Researcher: The target is a bacterial GIY-YIG domain-containing protein: MEEYRYFIYILSNQSRTVFYTGVTNDLTKRVNEHRNNLTKGFTSKYNIKDLLYYEIFRDINLAIAREKQIKGGSRKKKLELIESMNKDMEDLYLKCKKSDL

The starting binder is a nanobody, numbered sequentially along its chain: QVQLVESGGGLVQAGGSLRLSCAASRSLNFQYIEGWYRQAPGKQRELVADITYVDLIKYADSVKGRFTIARDNAKNTAYLQMNSLKPEDTAVYYCNAIYLIFNFNDLWGQGTQVTVSS

Structure prediction before any mutation:
């Protein structure tokens, strides 16, 4: 039985001064595209490649609503979300790729 | 390796209550959906409830107001409180989690039987 999954995510540059929020149905693939500069636009222009935060949904309408809520929020609110999951602001993609836990 | 183990099922009279537990064998710190599904004989598995890391919750319409999902991260355990049980709630209940380190694949428990007598 297939279960659809949707992700909202926050990416950042190396200095953590810029945040980018997105939504996708394949987080690993989407983040890899950003990391290899396969997407054009804002994230490639500012080297926004590090995955700092994500949430998983099975309902696309909830995911879209959550993405809009996060995009519309202040930088302070985005920092609070990121720190709740990832207080050291580590790149979560590398953990995912290297670990068999 | 992470394993999910359900408990708390059993036989109960209509109108009664049960609390299901789903324990993970190790910490699920990486943004997991934790959910409950059920399957009655001859029927497809259906979503009962799920909860995100930030406590966004969705319930099936058939259980709204009667069932409550919760999570205790310190114990690596999710709960499904089932109140006002009806015979149509009879099914095998499965817990489910998704986490980053397994390429976002579903992790399923073995299931626990809930039987509601009239």
């Amino acid at each position: 039985m297939e279960e659809y999954r949707y992700f909202i995510y926050i990416l950042s540059n190396q200095s953590r001064t810029v945040f980018y929020t997105g939504v996708t149905n394949d987080l690993t693939k989407r983040v890899n595209e950003h990391r290899n500069n396969l997407t054009k636009g804002f994230t490639s222009k500012y080297n926004i490649k590090d995955l700092l935060y994500y949430e998983i949904f099975r309902d696309i309408n909830l995911a879209i609503a959550r993405e809009k809520q996060i995009k519309g929020g202040s930088r302070k609110k985005k920092l609070e979300l990121i720190e709740s999951m990832n207080k050291d602001m580590e790149d979560l993609y590398l953990k995912c790729k290297k670990s068999d836990l | 390796q992470v394993q999910l183990v359900e408990s708390g099922g059993g036989l109960v009279q209509a109108g009664g209550s049960l609390r299901l537990s789903c324990a993970a064998s190790r910490s699920l710190n990486f943004q997991y959906i934790e959910g409950w599904y059920r399957q009655a004989p001859g029927k497809q598995r259906e979503l009962v409830a799920d909860i995100t890391y930030v406590d966004l919750i969705k319930y099936a319409d058939s259980v709204k107001g009667r069932f409550t999902i919760a999570r205790d991260n310190a114990k690596n355990t999710a709960y499904l409180q089932m109140n006002s049980l009806k015979p149509e709630d009879t099914a095998v209940y499965y817990c489910n989690a998704i986490y980053l380190i397994f390429n976002f694949n579903d992790l399923w428990g073995q299931g626990t039987q809930v039987t509601v007598s009239s």

Where is the site?

Modeller: It spans target strand residues F7, L51 and Y53 to F57, loop residues including R5, R58 and D59, and helix residues including T28, M85 and C96. All structures and effects here are computed predictions, not measurements.

Researcher: The starting binder has no reliable pose, so no contacts to assign. Would N29L, Q31D and I33A in CDR1, with I101R in CDR3, make the complex more or less stable?

Modeller: About equally stable, by prediction. A33 meets target I56 and R58, and R101 forms a salt bridge with target D100, without net benefit.

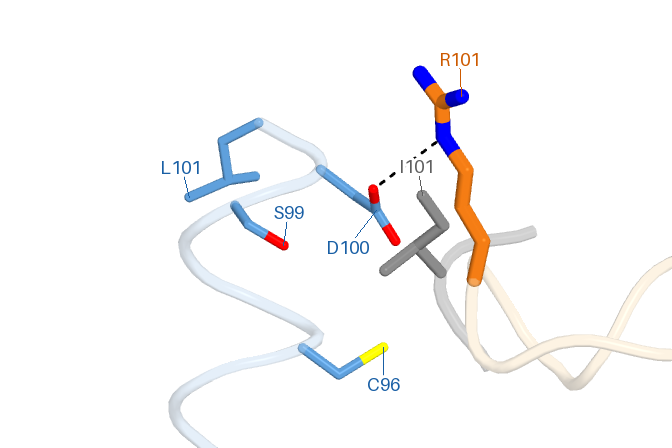
I101R near target C96, S99 and D100, with the old side chain gray, the new orange and target residues blue. Only one of the repeated predictions is pictured each time, with dashes for its possible hydrogen bonds; a bond that most other predictions lack is treated as absent in the text.

Researcher: If I33E and F102I were the only differences from the start, would binding remain the same?

Modeller: No, it is predicted to decrease. The pose stays uncertain, so contacts offer no explanation.

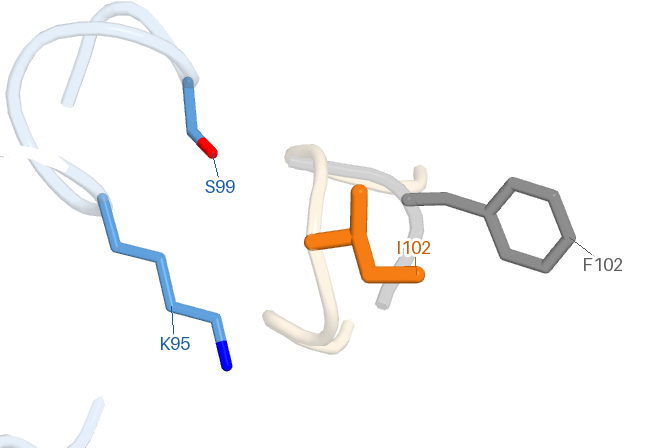
F102I near target K95 and S99, with the old binder overlaid on the new pose.

Researcher: Is the CDR2 mutant Y53W with L56M expected to keep, gain or lose binding?

Modeller: Likely to keep it. W53 lies against target M85, and M56 against target F57 and L62, but neither is adopted.

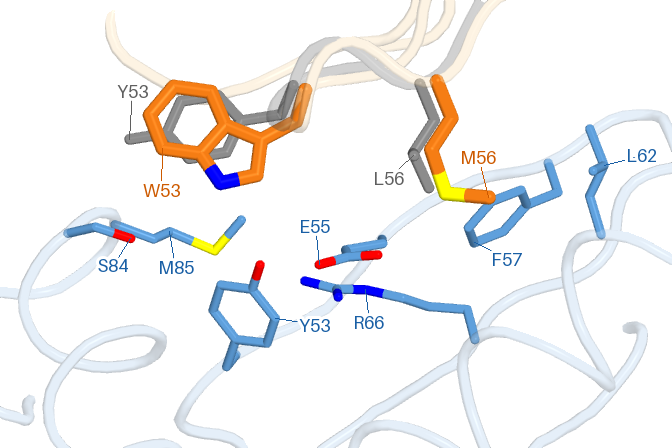
Y53W and L56M near target F57, L62 and M85.

Researcher: Do Q31G, I33N, L56I and I98L together leave binding intact?

Modeller: No, they impair predicted binding. With no dependable pose, the cause is unclear.

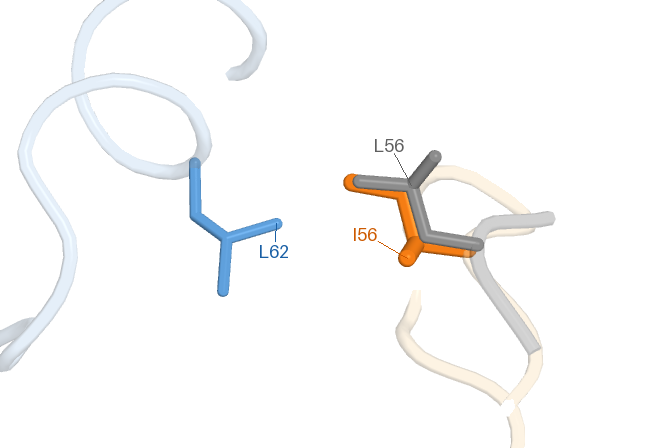
L56I near target L62, with the old binder overlaid on the new pose.

Researcher: Does the CDR3 mutant L100W with I101R lose affinity?

Modeller: No, it gains predicted affinity and becomes the running best. W100 rests on target S99, while R101 grazes target D100. Tryptophan's broad ring may provide an anchor, though the two substitutions are not separated.

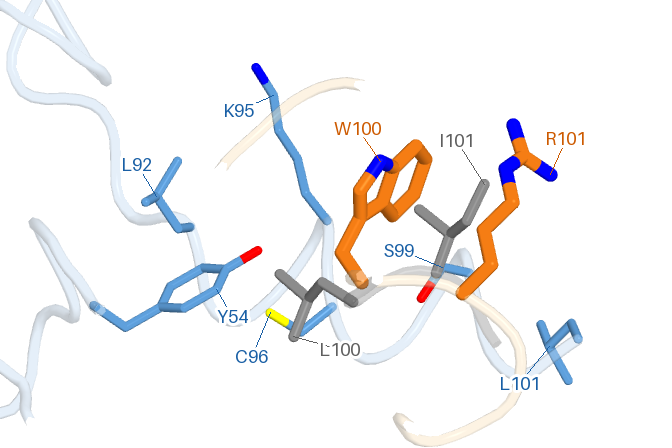
L100W and I101R near target Y54, L92, C96 and S99.

Researcher: Binder I33 now touches target I56 and F57, and binder F104 touches target R5, F7, L27, Y54 and I56. What do I33V and F104L do to stability?

Modeller: The modelled complex is about equally stable, so neither stays. V33 meets target I56 and R58, and L104 reaches only target R5 and F7. The salt bridge to target R58 passes from binder D106 to D50, perhaps an even trade.

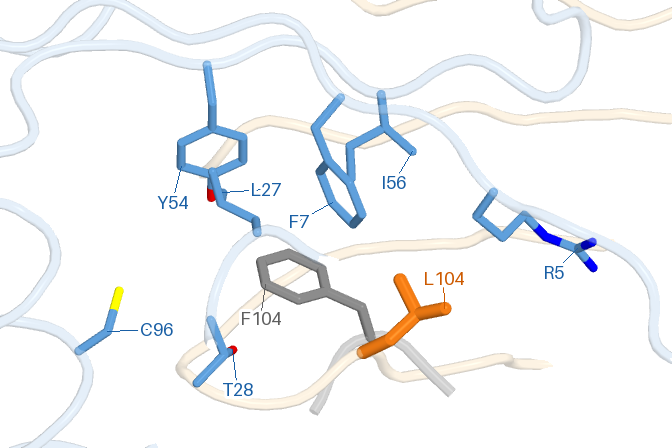
F104L near target R5, F7, L27, Y54 and I56.

Researcher: With I33A alone, at that same contact with target I56 and F57, would binding remain the same?

Modeller: No, predicted binding increases, giving a new running best. A33 only skims target I56 and R58, and the pose shifts: binder E34, L47 and D50 engage target R58 by backbone hydrogen bond, packing and salt bridge respectively. The smaller side chain probably lets the nanobody settle around that arginine.

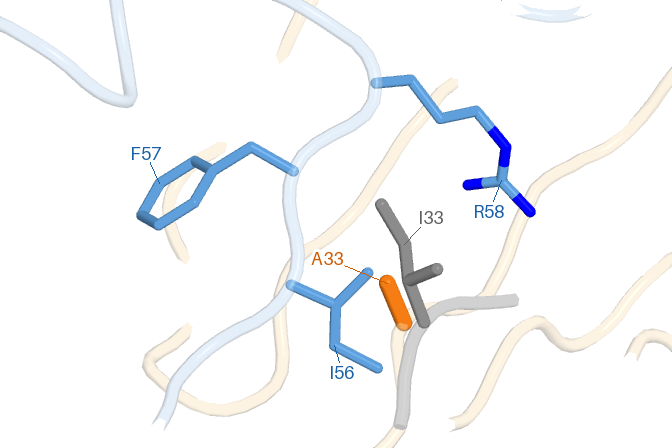
I33A near target I56, F57 and R58.

Researcher: In CDR3, I98 contacts target I56 and R58, and F104 now only target R5. Should I98L with F104L keep, gain or lose binding?

Modeller: A gain is predicted, and both carry forward. L98 adds target R5, and L104 adds target F7 and I56. Binder D106 leaves the like-charged target E3 and pairs with target R5. Together the leucines seem to fit this largely nonpolar patch better.

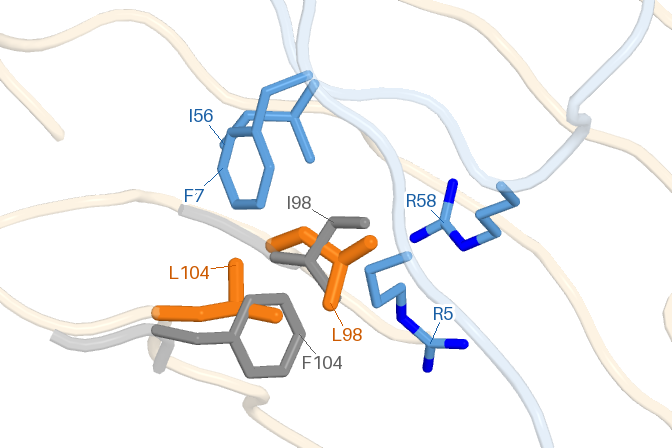
I98L and F104L near target R5, F7, I56 and R58.

Researcher: Binder Q31 lies against target Y54 and M85. Does Q31N leave binding intact?

Modeller: Yes, essentially untouched in the prediction. N31 keeps both contacts and hydrogen-bonds to target Y54's backbone, but the running best stands.

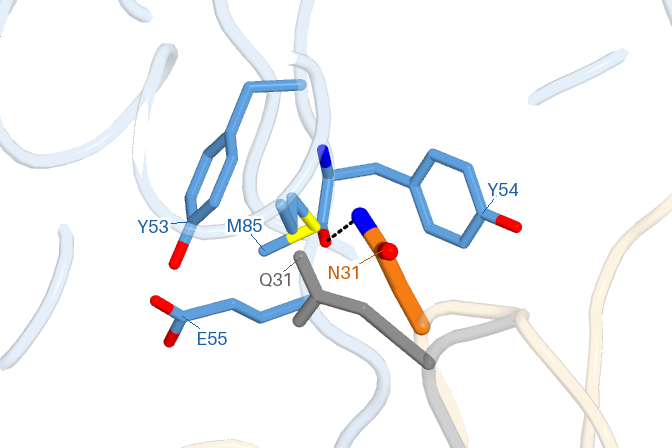
Q31N near target Y54, E55 and M85.

Researcher: Binder G35 just brushes target R58. Does the G35T mutant lose affinity?

Modeller: Yes, predicted affinity is lost. T35 hydrogen-bonds to target R58, but that arginine loses its backbone bonds with binder A33 and E34 and its packing with binder L47. Threonine probably takes space the arginine needs.

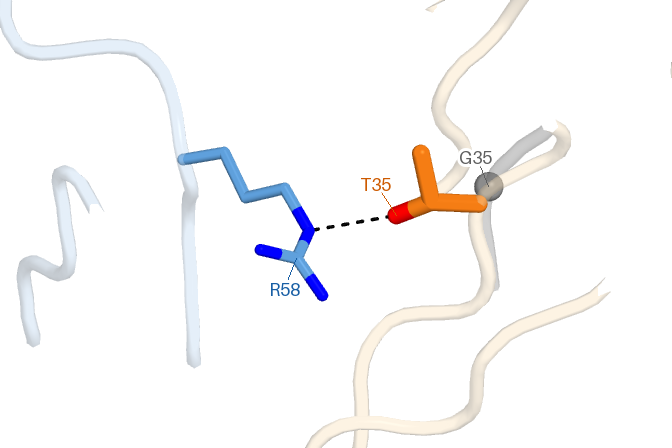
G35T beside target R58.

Researcher: Binder F102 lies on target T28, Y93 and K97, its backbone hydrogen-bonded to T28. Would F102G make the complex more or less stable?

Modeller: More stable, as modelled, making it the running best. G102 keeps only the backbone bond. The ring appears dispensable, and glycine's flexibility may let CDR3 sit more comfortably.

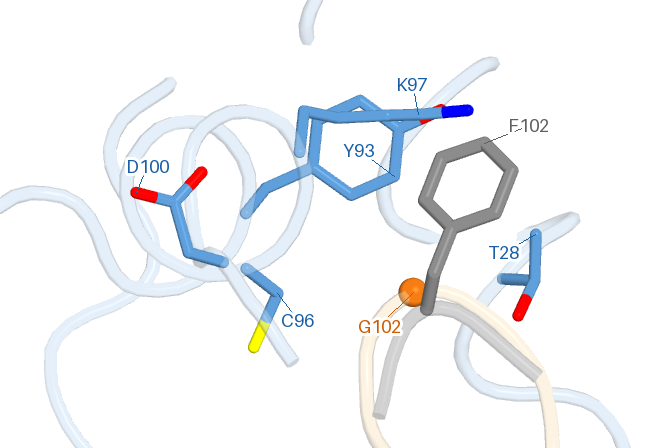
F102G near target T28, Y93 and K97.

Researcher: Binder Y99 grazes target I56, and binder N105 has no consistent partner. With Y99F and N105Y, would binding remain the same?

Modeller: Yes, it is predicted to, and the pair is set aside. Both rings reach L101, the target's last residue, which apparently offers little.

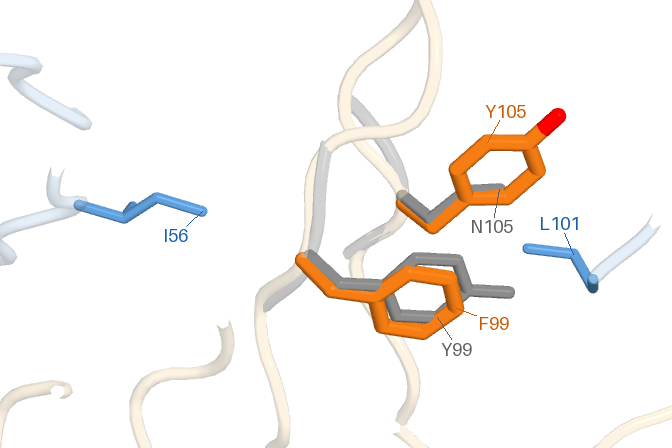
Y99F and N105Y near target I56 and L101.

Researcher: Binder I51 hardly meets target R58, while binder L98 contacts target R5, I56 and R58. What is expected of I51T with L98N?

Modeller: It is likely to lose binding. T51 remains marginal, and N98 hydrogen-bonds to both arginines but leaves target I56. Polar bonds may be a poor exchange for hydrophobic packing here, though I51T could contribute.

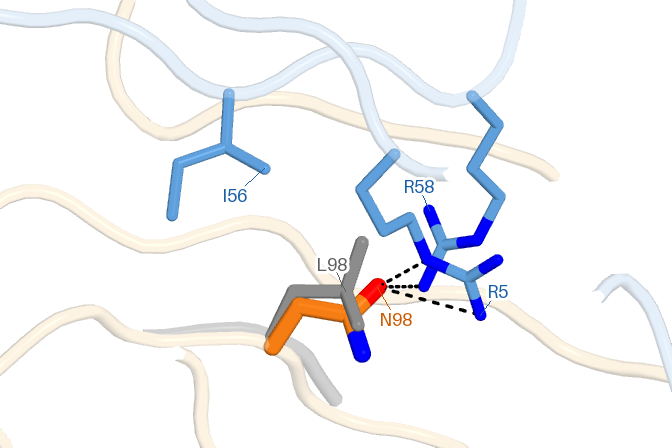
L98N near target R5, I56 and R58.

Researcher: Binder Q31 touches target M85, E34's backbone bonds to target R58, N103 grazes target T28, and N105 has no steady partner. Do Q31G, E34V, N103R and N105Y leave binding intact?

Modeller: Yes, and they improve predicted binding, so all four join the running best. G31 makes a backbone-to-backbone hydrogen bond with target I56, and binder F30 settles on target Y54, M85 and L92. The other three positions keep much the same contacts. Glycine may let CDR1 approach the strand, but no single substitution can be credited.

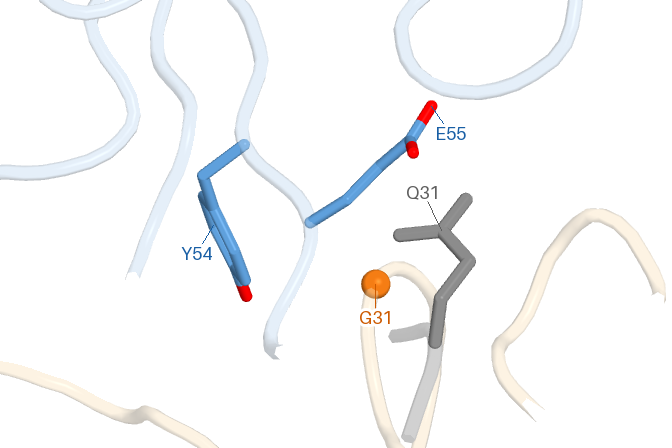
Q31G near target Y54 and E55, with the old binder overlaid on the new pose.

Researcher: Binder G102 has just its backbone bond to target T28. Does the G102P mutant lose affinity?

Modeller: Yes, by prediction, although P102 retains that bond and adds packing on target Y93, C96 and K97. The contacts do not explain the loss; proline's rigid ring may strain the loop.

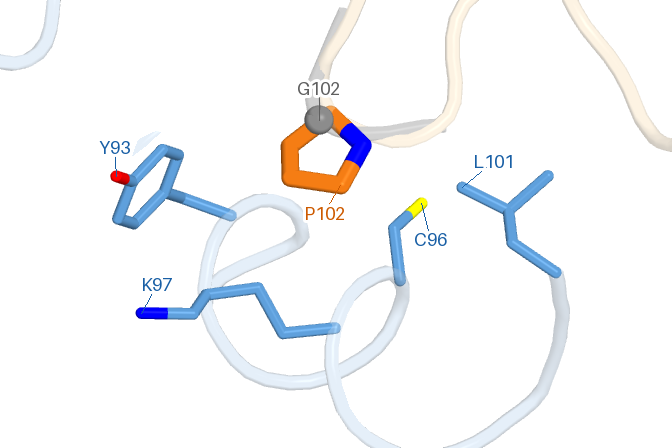
G102P near target Y93, C96 and K97.

Researcher: Binder L56 rests on target F57 and R66. How would L56I affect stability?

Modeller: The predicted complex is about equally stable, so leucine stays. I56 keeps those contacts and adds target L62, while binder V34 loses its bond to target R58. Either hydrophobic isomer seems to serve.

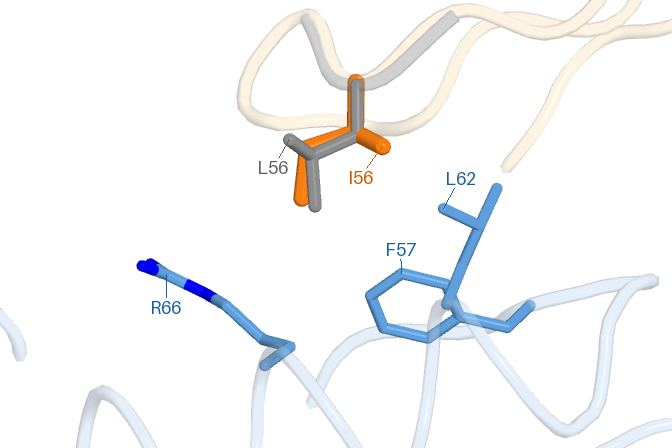
L56I near target F57, L62 and R66.

Researcher: Binder D50 forms a salt bridge with target R58, and binder Y53 lies on target M85. With D50Q and Y53V, would binding remain the same?

Modeller: No, predicted binding falls sharply. V53 still meets target M85, but neutral Q50 scarcely reaches target R58, which also loses backbone bonds with binder V34 and N96 and packing with binder L47. The missing charge probably unsettles this network, though Y53V may share responsibility.

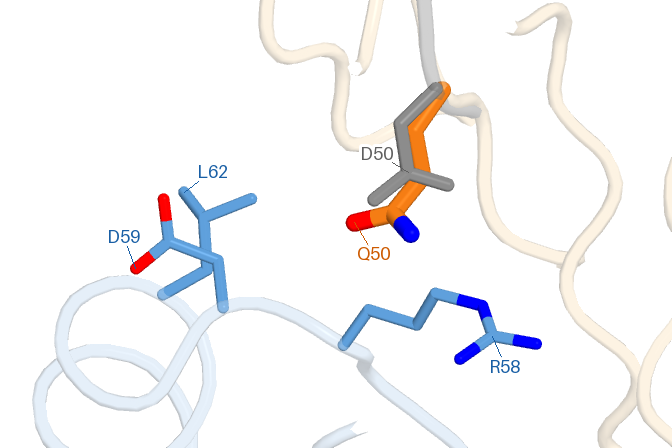
D50Q near target R58, D59 and L62.

Researcher: Binder Y99 only brushes target I56. Should Y99L keep, gain or lose binding?

Modeller: It is predicted to keep it, and is not adopted. L99 grazes target I56 and L101, suggesting a peripheral position.

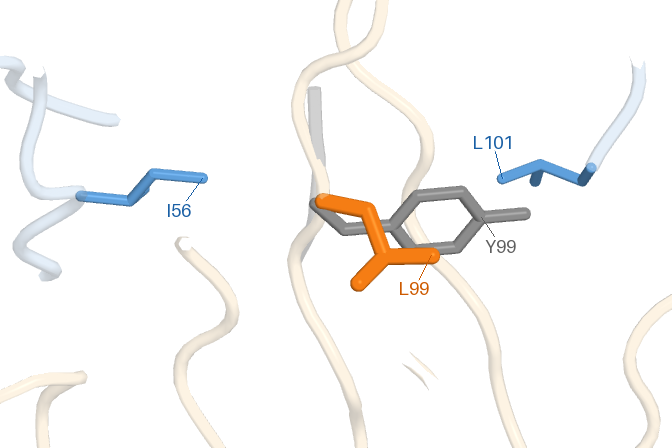
Y99L near target I56 and L101.

Researcher: Which design is best overall?

Modeller: The one carrying Q31G, I33A, E34V, I98L, L100W, I101R, F102G, N103R, F104L and N105Y. Its interface is confidently modelled, and its predicted binding is far better than the start's: QVQLVESGGGLVQAGGSLRLSCAASRSLNFGYAVGWYRQAPGKQRELVADITYVDLIKYADSVKGRFTIARDNAKNTAYLQMNSLKPEDTAVYYCNALYWRGRLYDLWGQGTQVTVSS

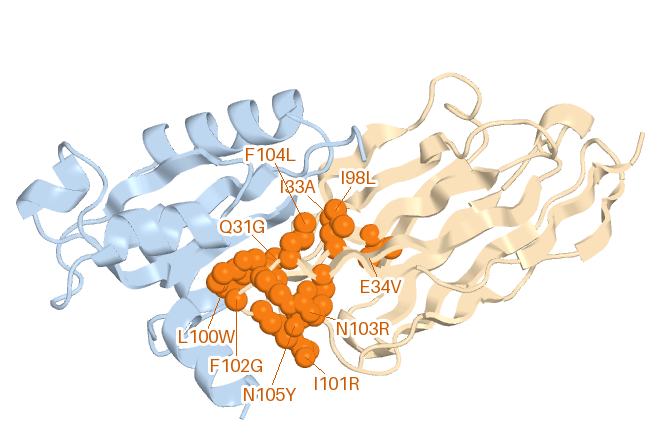
The final complex, target pale blue and binder pale orange, with side chains that differ from the start as orange spheres.

Researcher: What does this target want from a binder?

Modeller: The predictions favor a cradle for target R58: acidic D50, packing from L47, and hydrogen bonds from Y37, N96 and the backbone of V34. Small residues at binder 31, 33 and 35 appear to let CDR1 lie close to target I56 and R58.

They also favor hydrophobic cover. Binder W100 spans target F7, L27, L51, Y54, Y93 and C96, F30 covers target Y54, M85 and L92, and L56 rests on target F57. Leucines at binder 98 and 104 flank target R5, which pairs with binder D106. Glycine suits binder 102, while 99 is tolerant.

They argue against crowding target R58 or putting proline at binder 102 and, less certainly because those substitutions came in pairs, against neutralizing binder D50 or making binder 98 polar.